# Fitting a helical minibinder to a SnoaL-like protein

A sheet that mixes nonpolar side chains with histidines and charged groups poses a double problem: a binder must cover the greasy patches without stranding polar groups away from water or a partner. Such a surface is the site on this SnoaL-like protein from Actinomycetes, and the binder is a 68-residue pair of helices. Every complex described here is a model, and every outcome is a prediction drawn from those models rather than a measurement.

Target sequence: MTAVHPNVETLRAVYRDLTCIGDHLDEHAVLHPATRAVDPDAGEVRGAAAVQRWEVDLVDSTDATLVMDVQHITANDHFGAVLGTLRARFGDQEFTEAFCGLWRFRDGRIVEHWENIYDPRRLAAIASADRRSG

Starting binder: MSEEEEGSRKLSDEQLDEFEEQVKDIVSEAFGKMSDDVPEEELPELKRDLLDEIIETLRIILRRRRRR

Here is the predicted structure of the unmutated complex.
Amino acid sequence: MTAVHPNVETLRAVYRDLTCIGDHLDEHAVLHPATRAVDPDAGEVRGAAAVQRWEVDLVDSTDATLVMDVQHITANDHFGAVLGTLRARFGDQEFTEAFCGLWRFRDGRIVEHWENIYDPRRLAAIASADRRSG
Amino acid sequence: MSEEEEGSRKLSDEQLDEFEEQVKDIVSEAFGKMSDDVPEEELPELKRDLLDEIIETLRIILRRRRRR
């Protein structure tokens, strides 16, 4: 009962501070962005450095208001999932939506991550509106 | 069917089904990549146990958000 899988602990640490993900990434890790579901031109993020940068950029894009409110973490040696509620502010608009982060592990390191959000269309629309100010 | 976009319903049955299918597809693909580490006859059980927990929890979270 009290034994917590190491991969669960890794995910708890990552979601507590997304900018620390680099400590746990495999050198060849791949990230699949949530907006992929609605943006056919979105690509994968490949390599530990690029994935680290992606997470830092995500936090910065919300002017550091992004909160990943984790409600459940489960993992085994090979795969993990984090489920919860994403909260962030884009300009004057508050965004709250369910997320499901899916994670592949090998030897205790993150080798692949899929970002999933319940309504990626809404996230993409908010991100486009924010960008149009340029 | 874009006339329902402002609508009285927040999320359609189709959106929920699509999200669950995306999760199932990703888990299935990921477990296929792990075949080097796990015998093929063990993968379905490991995948099923994880999927059941993920889908059950996801439905609880989504229900809470739809109700307040």

Each step makes its replacements together in the parent sequence, the best design up to that point. Residues belong to the binder unless marked as the target's.

## Step 1: Tyrosine in place of Phe19, threonine in place of Leu50, lysine in place of Leu62

Phe19, on the first helix, lies against target Cys100, Asn116, Ile117 and Tyr118. On the second, Leu50 meets target Phe79 and Leu62 grazes target Ala98.

The result is a predicted loss, with no reliable placement. All three replacements add polarity, which may suit these largely nonpolar contacts poorly.

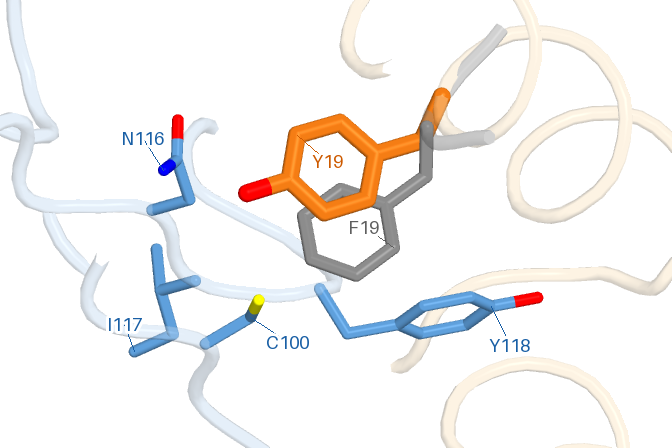
Tyrosine (new, orange) in place of Phe19 (old, gray), overlaid on the parent's pose, with target Cys100, Asn116, Ile117 and Tyr118 in blue. Each close-up shows one of several predicted models, with close polar atoms joined by dashes; some don't hold up in repeat predictions, and the text doesn't count them.

## Step 2: Valine in place of Leu11, isoleucine in place of Lys33, tyrosine in place of Leu62

Leu11 touches target Tyr118, and Leu62 skims target Ala98. Lys33 rests on target Arg104 and forms a salt bridge with target Glu112.

The variant is inferior by the score. Its pose is uncertain, but isoleucine cannot keep the bridge, a plausible cost.

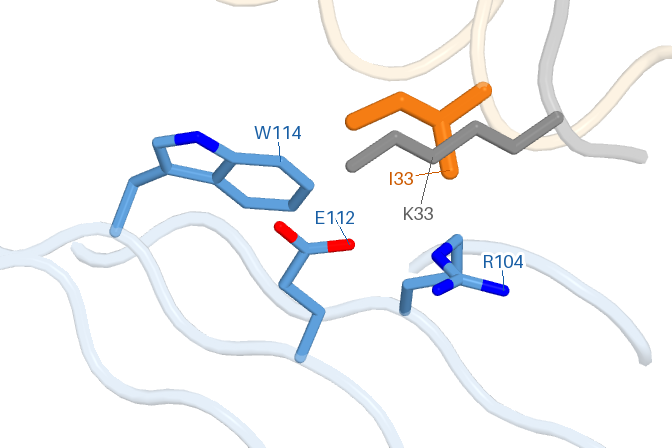
Isoleucine in place of Lys33, near target Arg104, Glu112 and Trp114.

## Step 3: Methionine in place of Leu16, histidine in place of Phe19, alanine in place of Val23

Phe19 and Val23 share target Cys100, while Leu16 has no lasting contact.

A large predicted loss follows, and the binder's position is unresolved. Smaller side chains at 19 and 23 may leave this patch poorly covered.

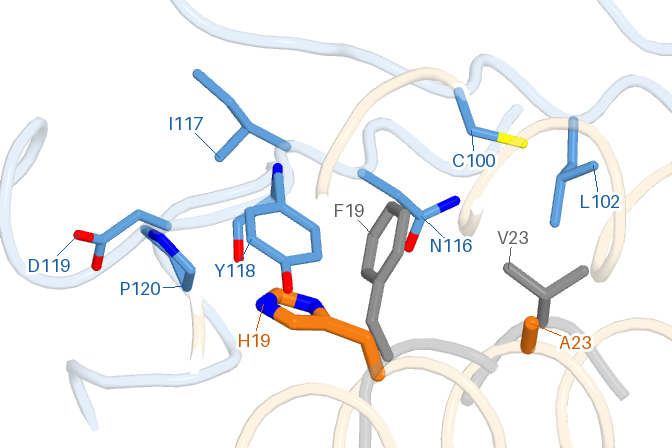
Histidine in place of Phe19 and alanine in place of Val23, overlaid on the parent's pose near target Cys100 and Tyr118.

## Step 4: Alanine in place of Gln15, phenylalanine in place of Leu50, alanine in place of Leu58

Gln15 brushes target Tyr118; Leu50 and Leu58 cover target Phe79 and Leu83, respectively.

This design is far inferior by the score and has no dependable pose. Crowding at 50 or a gap at 58 could be responsible.

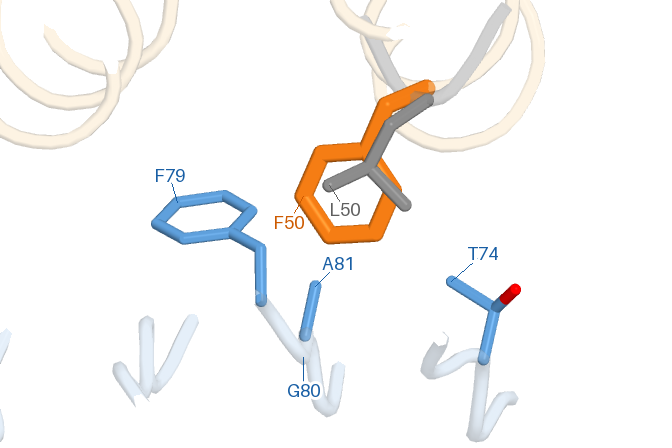
Phenylalanine in place of Leu50, near target Thr74 and Phe79.

## Step 5: Isoleucine in place of Phe19, methionine in place of Ala30, serine in place of Met34

Along the first helix, Phe19 reaches target Tyr118, Ala30 faces target Phe79 and Trp114, and Met34 meets target His78 and Arg104.

The predicted loss is large, leaving no trustworthy geometry. Removing both the ring at 19 and the long chain at 34 probably sacrifices packing.

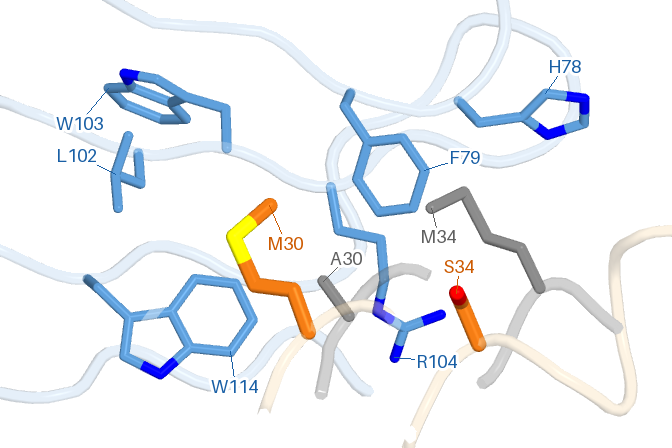
Methionine in place of Ala30 and serine in place of Met34, near target His78, Phe79 and Trp114.

## Step 6: Asparagine in place of Glu6, glutamate in place of Gln15, glutamine in place of Lys33

Glu6 has no regular partner, Gln15 just reaches target Tyr118, and Lys33 pairs with target Glu112.

A predicted gain makes this the parent sequence. Glu15 settles against target Tyr118, perhaps offsetting the salt bridge that Gln33 lacks. Phe19 trades target Asn116 for Ala98, Ile26 picks up that asparagine, and Val27 leaves target Phe79.

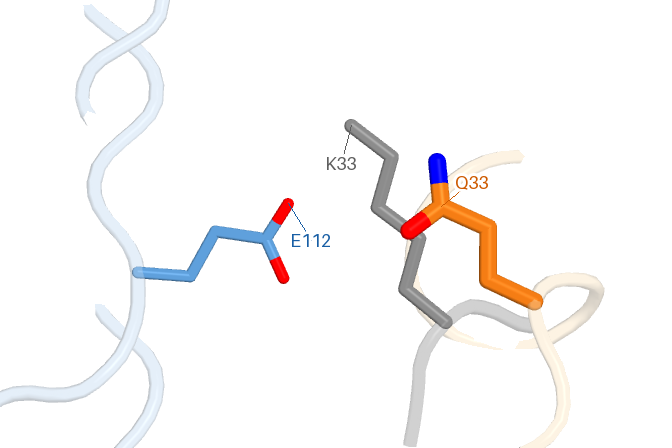
Glutamine in place of Lys33 near target Glu112, with the old binder overlaid on the new pose.

## Step 7: Serine in place of Arg9, aspartate in place of Ser35, threonine in place of Asp37

Arg9 pairs with target Glu97, though it also lies near target Arg122. In the loop, Asp37 bridges to target Arg104 and Arg106, while Ser35 has no steady partner.

The variant is far inferior by the score and cannot be placed reliably. Losing salt bridges in two regions is a likely cause.

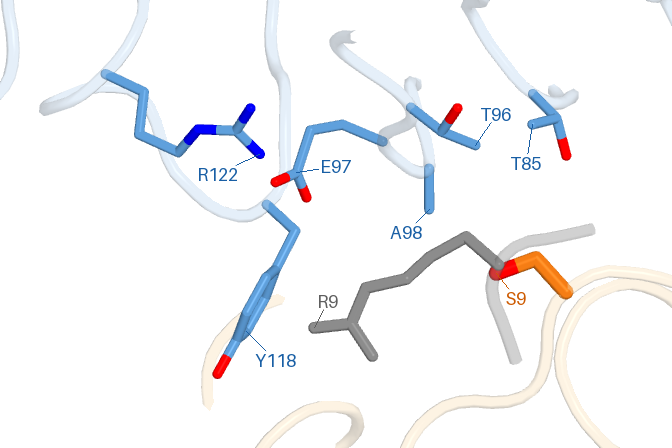
Serine in place of Arg9, near target Glu97, Ala98 and Arg122.

## Step 8: Methionine in place of Gln22, asparagine in place of Gln33, lysine in place of Val38

Gln22 hydrogen-bonds to the backbone of target Tyr118, Gln33 grazes target Glu112, and the loop's Val38 leans on target His78.

The step brings a large predicted loss and an unsettled pose. Methionine gives up the hydrogen bond, and lysine may be unwelcome near the target's arginines.

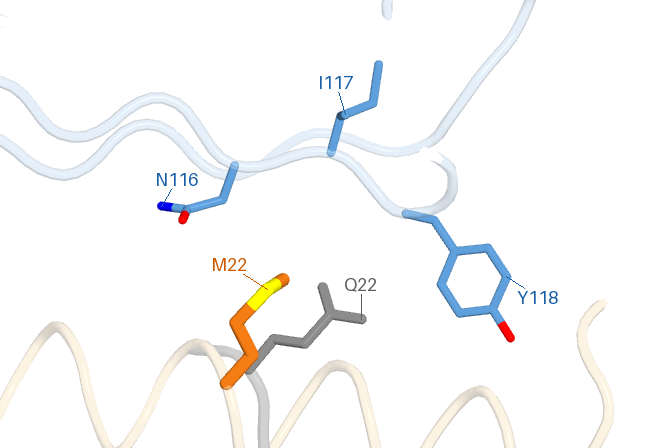
Methionine in place of Gln22, near target Asn116, Ile117 and Tyr118.

## Step 9: Alanine in place of Gly7, glycine in place of Ile26, leucine in place of Ala30

Gly7 skims target Arg87. Ile26 covers target Leu102, Trp114 and Asn116; one turn along, Ala30 faces target Phe79 and Trp114.

Superior by the score, this design becomes the parent sequence. Leu30 keeps both aromatic partners, Gly26 retains only faint contact, and Ala7 has none that lasts. Phe19 and Val23 now reach target Asn116, and Glu15 hydrogen-bonds to target Tyr118. Moving bulk from 26 to 30 may seat the helix better.

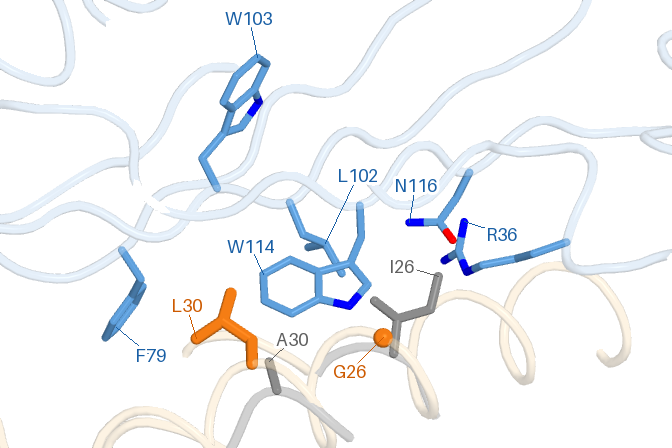
Leucine in place of Ala30 and glycine in place of Ile26, near target Phe79, Leu102 and Trp114.

## Step 10: Glutamine in place of Glu15, isoleucine in place of Val23, lysine in place of Gln33

Glu15 engages target Tyr118, Val23 sits on target Cys100 and Asn116, and Gln33 touches target Arg104.

The outcome is a predicted gain, and all three replacements carry forward. Gln15 keeps the hydrogen bond, Ile23 brings more bulk to the same partners, and Lys33 restores the bridge to target Glu112. Leu62 takes over from Leu11 on target Tyr118. Fuller packing and charge pairing could both contribute.

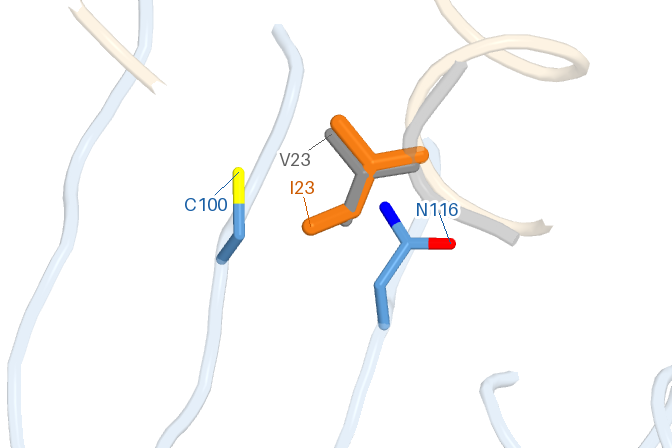
Isoleucine in place of Val23, near target Cys100 and Asn116.

## Step 11: Glutamate in place of Gln15, Pro44 and Leu46

Gln15 hydrogen-bonds to target Tyr118. Pro44 and Leu46, early in the second helix, lack steady contacts.

By the score, the variant is inferior. Glu15 switches to a salt bridge with target Arg121, and Glu46 lies on target Phe79. Putting charge against that ring and losing the tyrosine contact may outweigh the new bridge.

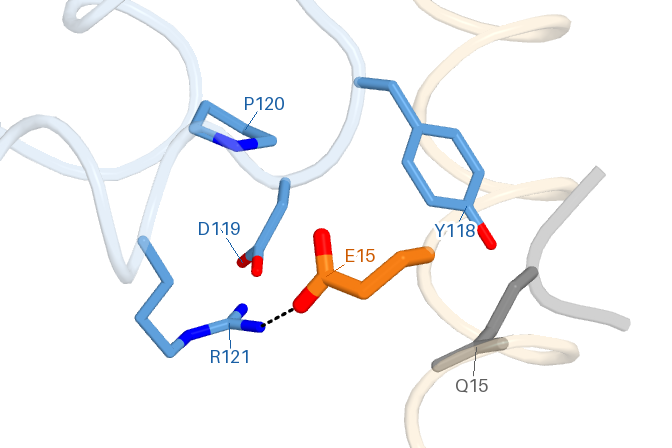
Glutamate in place of Gln15, near target Tyr118 and Arg121.

## Step 12: Valine in place of Ile23, glutamate in place of Leu46, phenylalanine in place of Lys47

Only Ile23 has regular partners, target Cys100 and Asn116.

A large predicted loss results, without a credible pose. Earlier parents tolerate valine here, so the contacts do not explain the size of the drop.

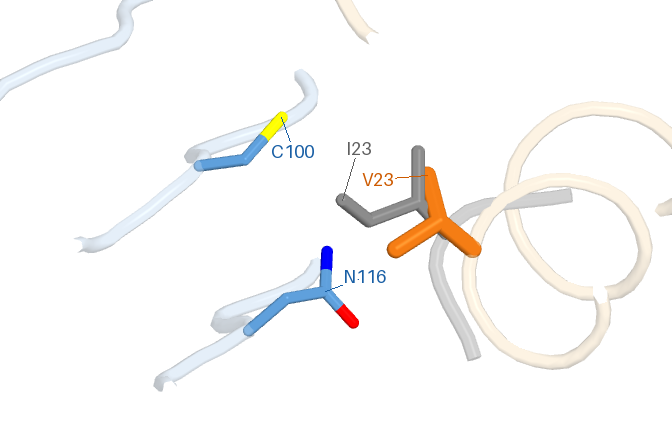
Valine in place of Ile23, overlaid on the parent's pose near target Cys100 and Asn116.

## Step 13: Glutamate in place of Gln15, phenylalanine in place of Lys47, alanine in place of Ile54

Ile54 spans target Ala81, Leu83 and Cys100. Gln15 holds target Tyr118, and Lys47 has no consistent contact.

This combination is far inferior by the score, its placement unclear. Alanine probably leaves a hollow in the middle of the interface.

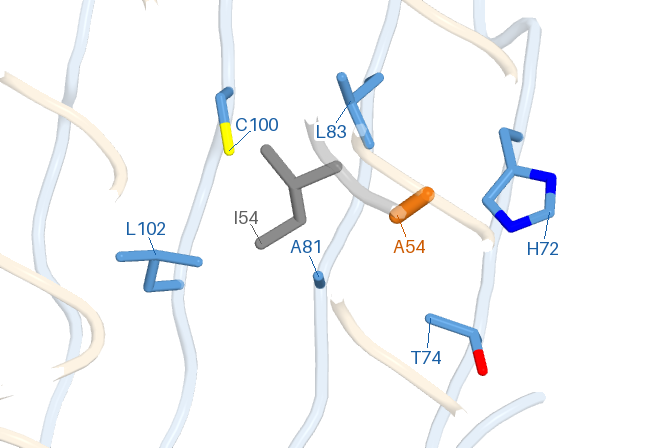
Alanine in place of Ile54, near target Ala81, Leu83 and Cys100.

## Step 14: Serine in place of Lys33, glutamate in place of Leu50, methionine in place of Leu58

Lys33 pairs with target Glu112, while the leucines cover target Phe79 and Leu83.

The predicted loss is large, and the binder shifts. Ser33 hydrogen-bonds to target Glu112, Met58 moves to target Ala81 and Cys100, and Glu50 sits on target Phe79, which Phe31 leaves. Shielding a carboxylate from water there is probably costly.

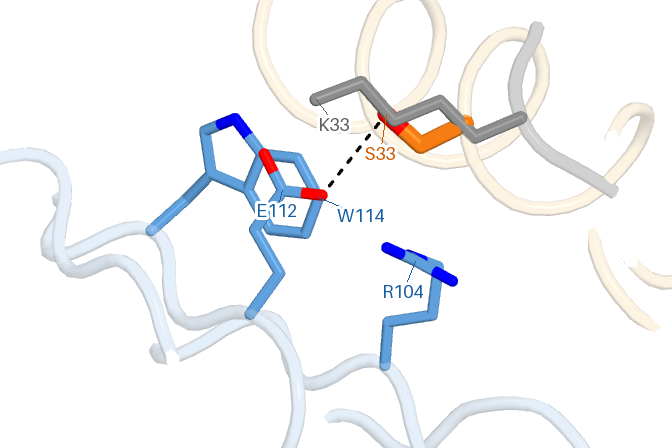
Serine in place of Lys33, near target Arg104 and Glu112.

## Step 15: Glycine in place of Val27, leucine in place of Phe31, valine in place of Leu62

Val27 touches target Leu102, Phe31 meets target Phe79, and Leu62 reaches target Ala98 and Tyr118.

Together they give a predicted loss. Gly27 keeps only a glancing contact, and Leu31 and Val62 lose theirs, suggesting that the smaller residues fall short.

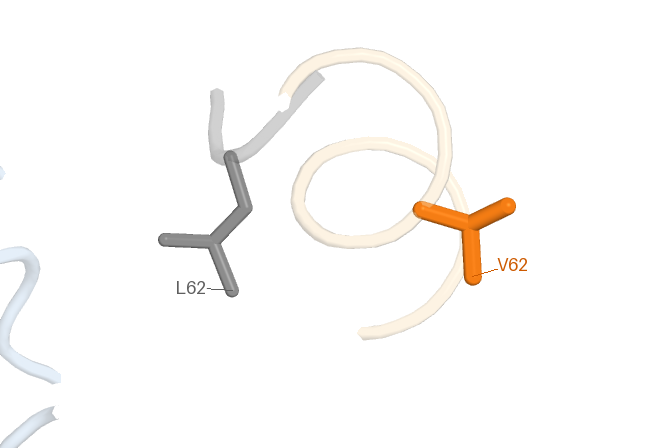
Valine in place of Leu62, with the old binder overlaid on the new pose and no target residue near enough to draw.

## Step 16: Methionine in place of Phe19, tryptophan in place of Glu53, tyrosine in place of Leu58

Phe19 nestles among target Ala98, Phe99 and Asn116 through Tyr118. Glu53 hydrogen-bonds to target His72, and Leu58 covers target Leu83.

The design is far inferior by the score. Trp53 spreads across the sheet to target Cys100, but in the shifted pose Met19 makes little contact and Tyr58 none that persists. The bulky indole may displace other packing.

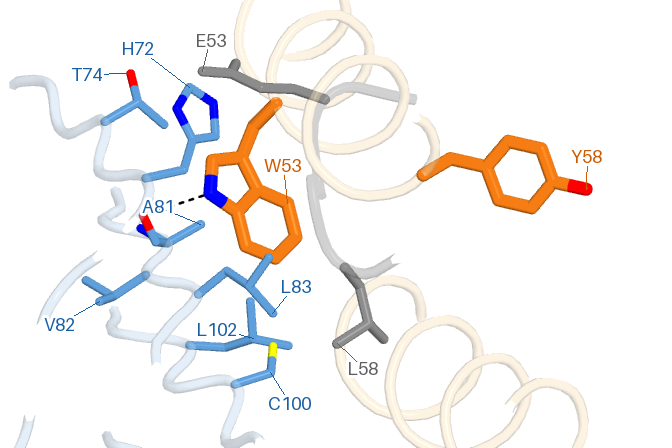
Tryptophan in place of Glu53 and tyrosine in place of Leu58, near target His72, Ala81 and Leu83.

## Step 17: Valine in place of Leu30, phenylalanine in place of Arg64, tyrosine in place of Arg68

Leu30 contacts target Phe79 and Trp114, Arg64 brushes target Gln71, and terminal Arg68 has no fixed partner.

The step yields a large predicted loss and no clear pose. Valine, shorter and less suited to helices, may fit the two rings poorly.

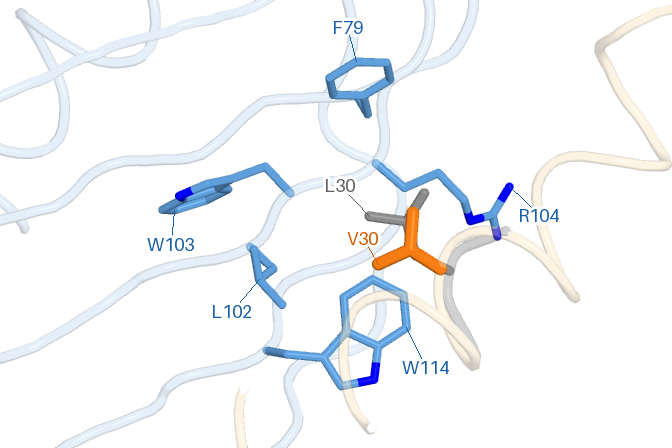
Valine in place of Leu30, near target Phe79 and Trp114.

## Step 18: Valine in place of Leu30, isoleucine in place of Leu58, glutamine in place of Arg64

Leu30 and Arg64 start from the same contacts, and Leu58 rests on target Leu83.

This variant is also far inferior by the score, with doubtful placement. Suspicion falls on Val30, although both steps also remove Arg64.

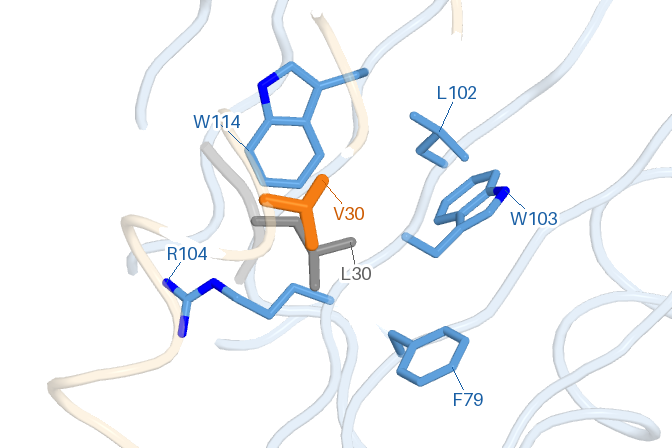
Valine in place of Leu30, beside target Phe79, Leu102 and Trp114.

## What the target wants

The best design comes from step 10 and is far superior to the start by the score. It retains Asn6, Ala7, Ile23, Gly26 and Leu30, while positions 15 and 33 return to their original residues.

Final binder: MSEEENASRKLSDEQLDEFEEQIKDGVSELFGKMSDDVPEEELPELKRDLLDEIIETLRIILRRRRRR

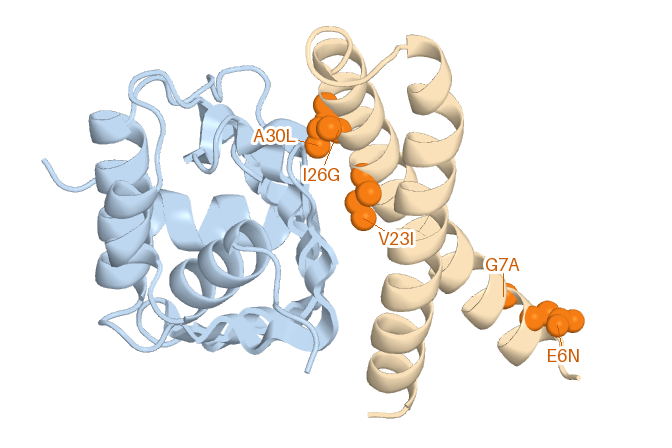
The final complex, with the target pale blue, the binder pale orange and side chains that differ from the start as orange spheres.

No replacement is tested alone, so each preference is an inference. On the first helix, the predictions favor an aromatic Phe19 beside target Tyr118, an aliphatic Ile23 on target Cys100, and Leu30 against target Phe79 and Trp114, paired with glycine at 26. They also favor nonpolar side chains with enough reach at 27, 31, 34, 50, 54, 58 and 62.

Around that core, they favor matched polar groups: Gln15 with target Tyr118, Lys33 with target Glu112, Asp37 with target Arg106, and Glu53 with target His72. They disfavor carboxylates against target Phe79, shortened core side chains without compensating bulk nearby, and large rings that gain local contact while unseating the rest of the binder.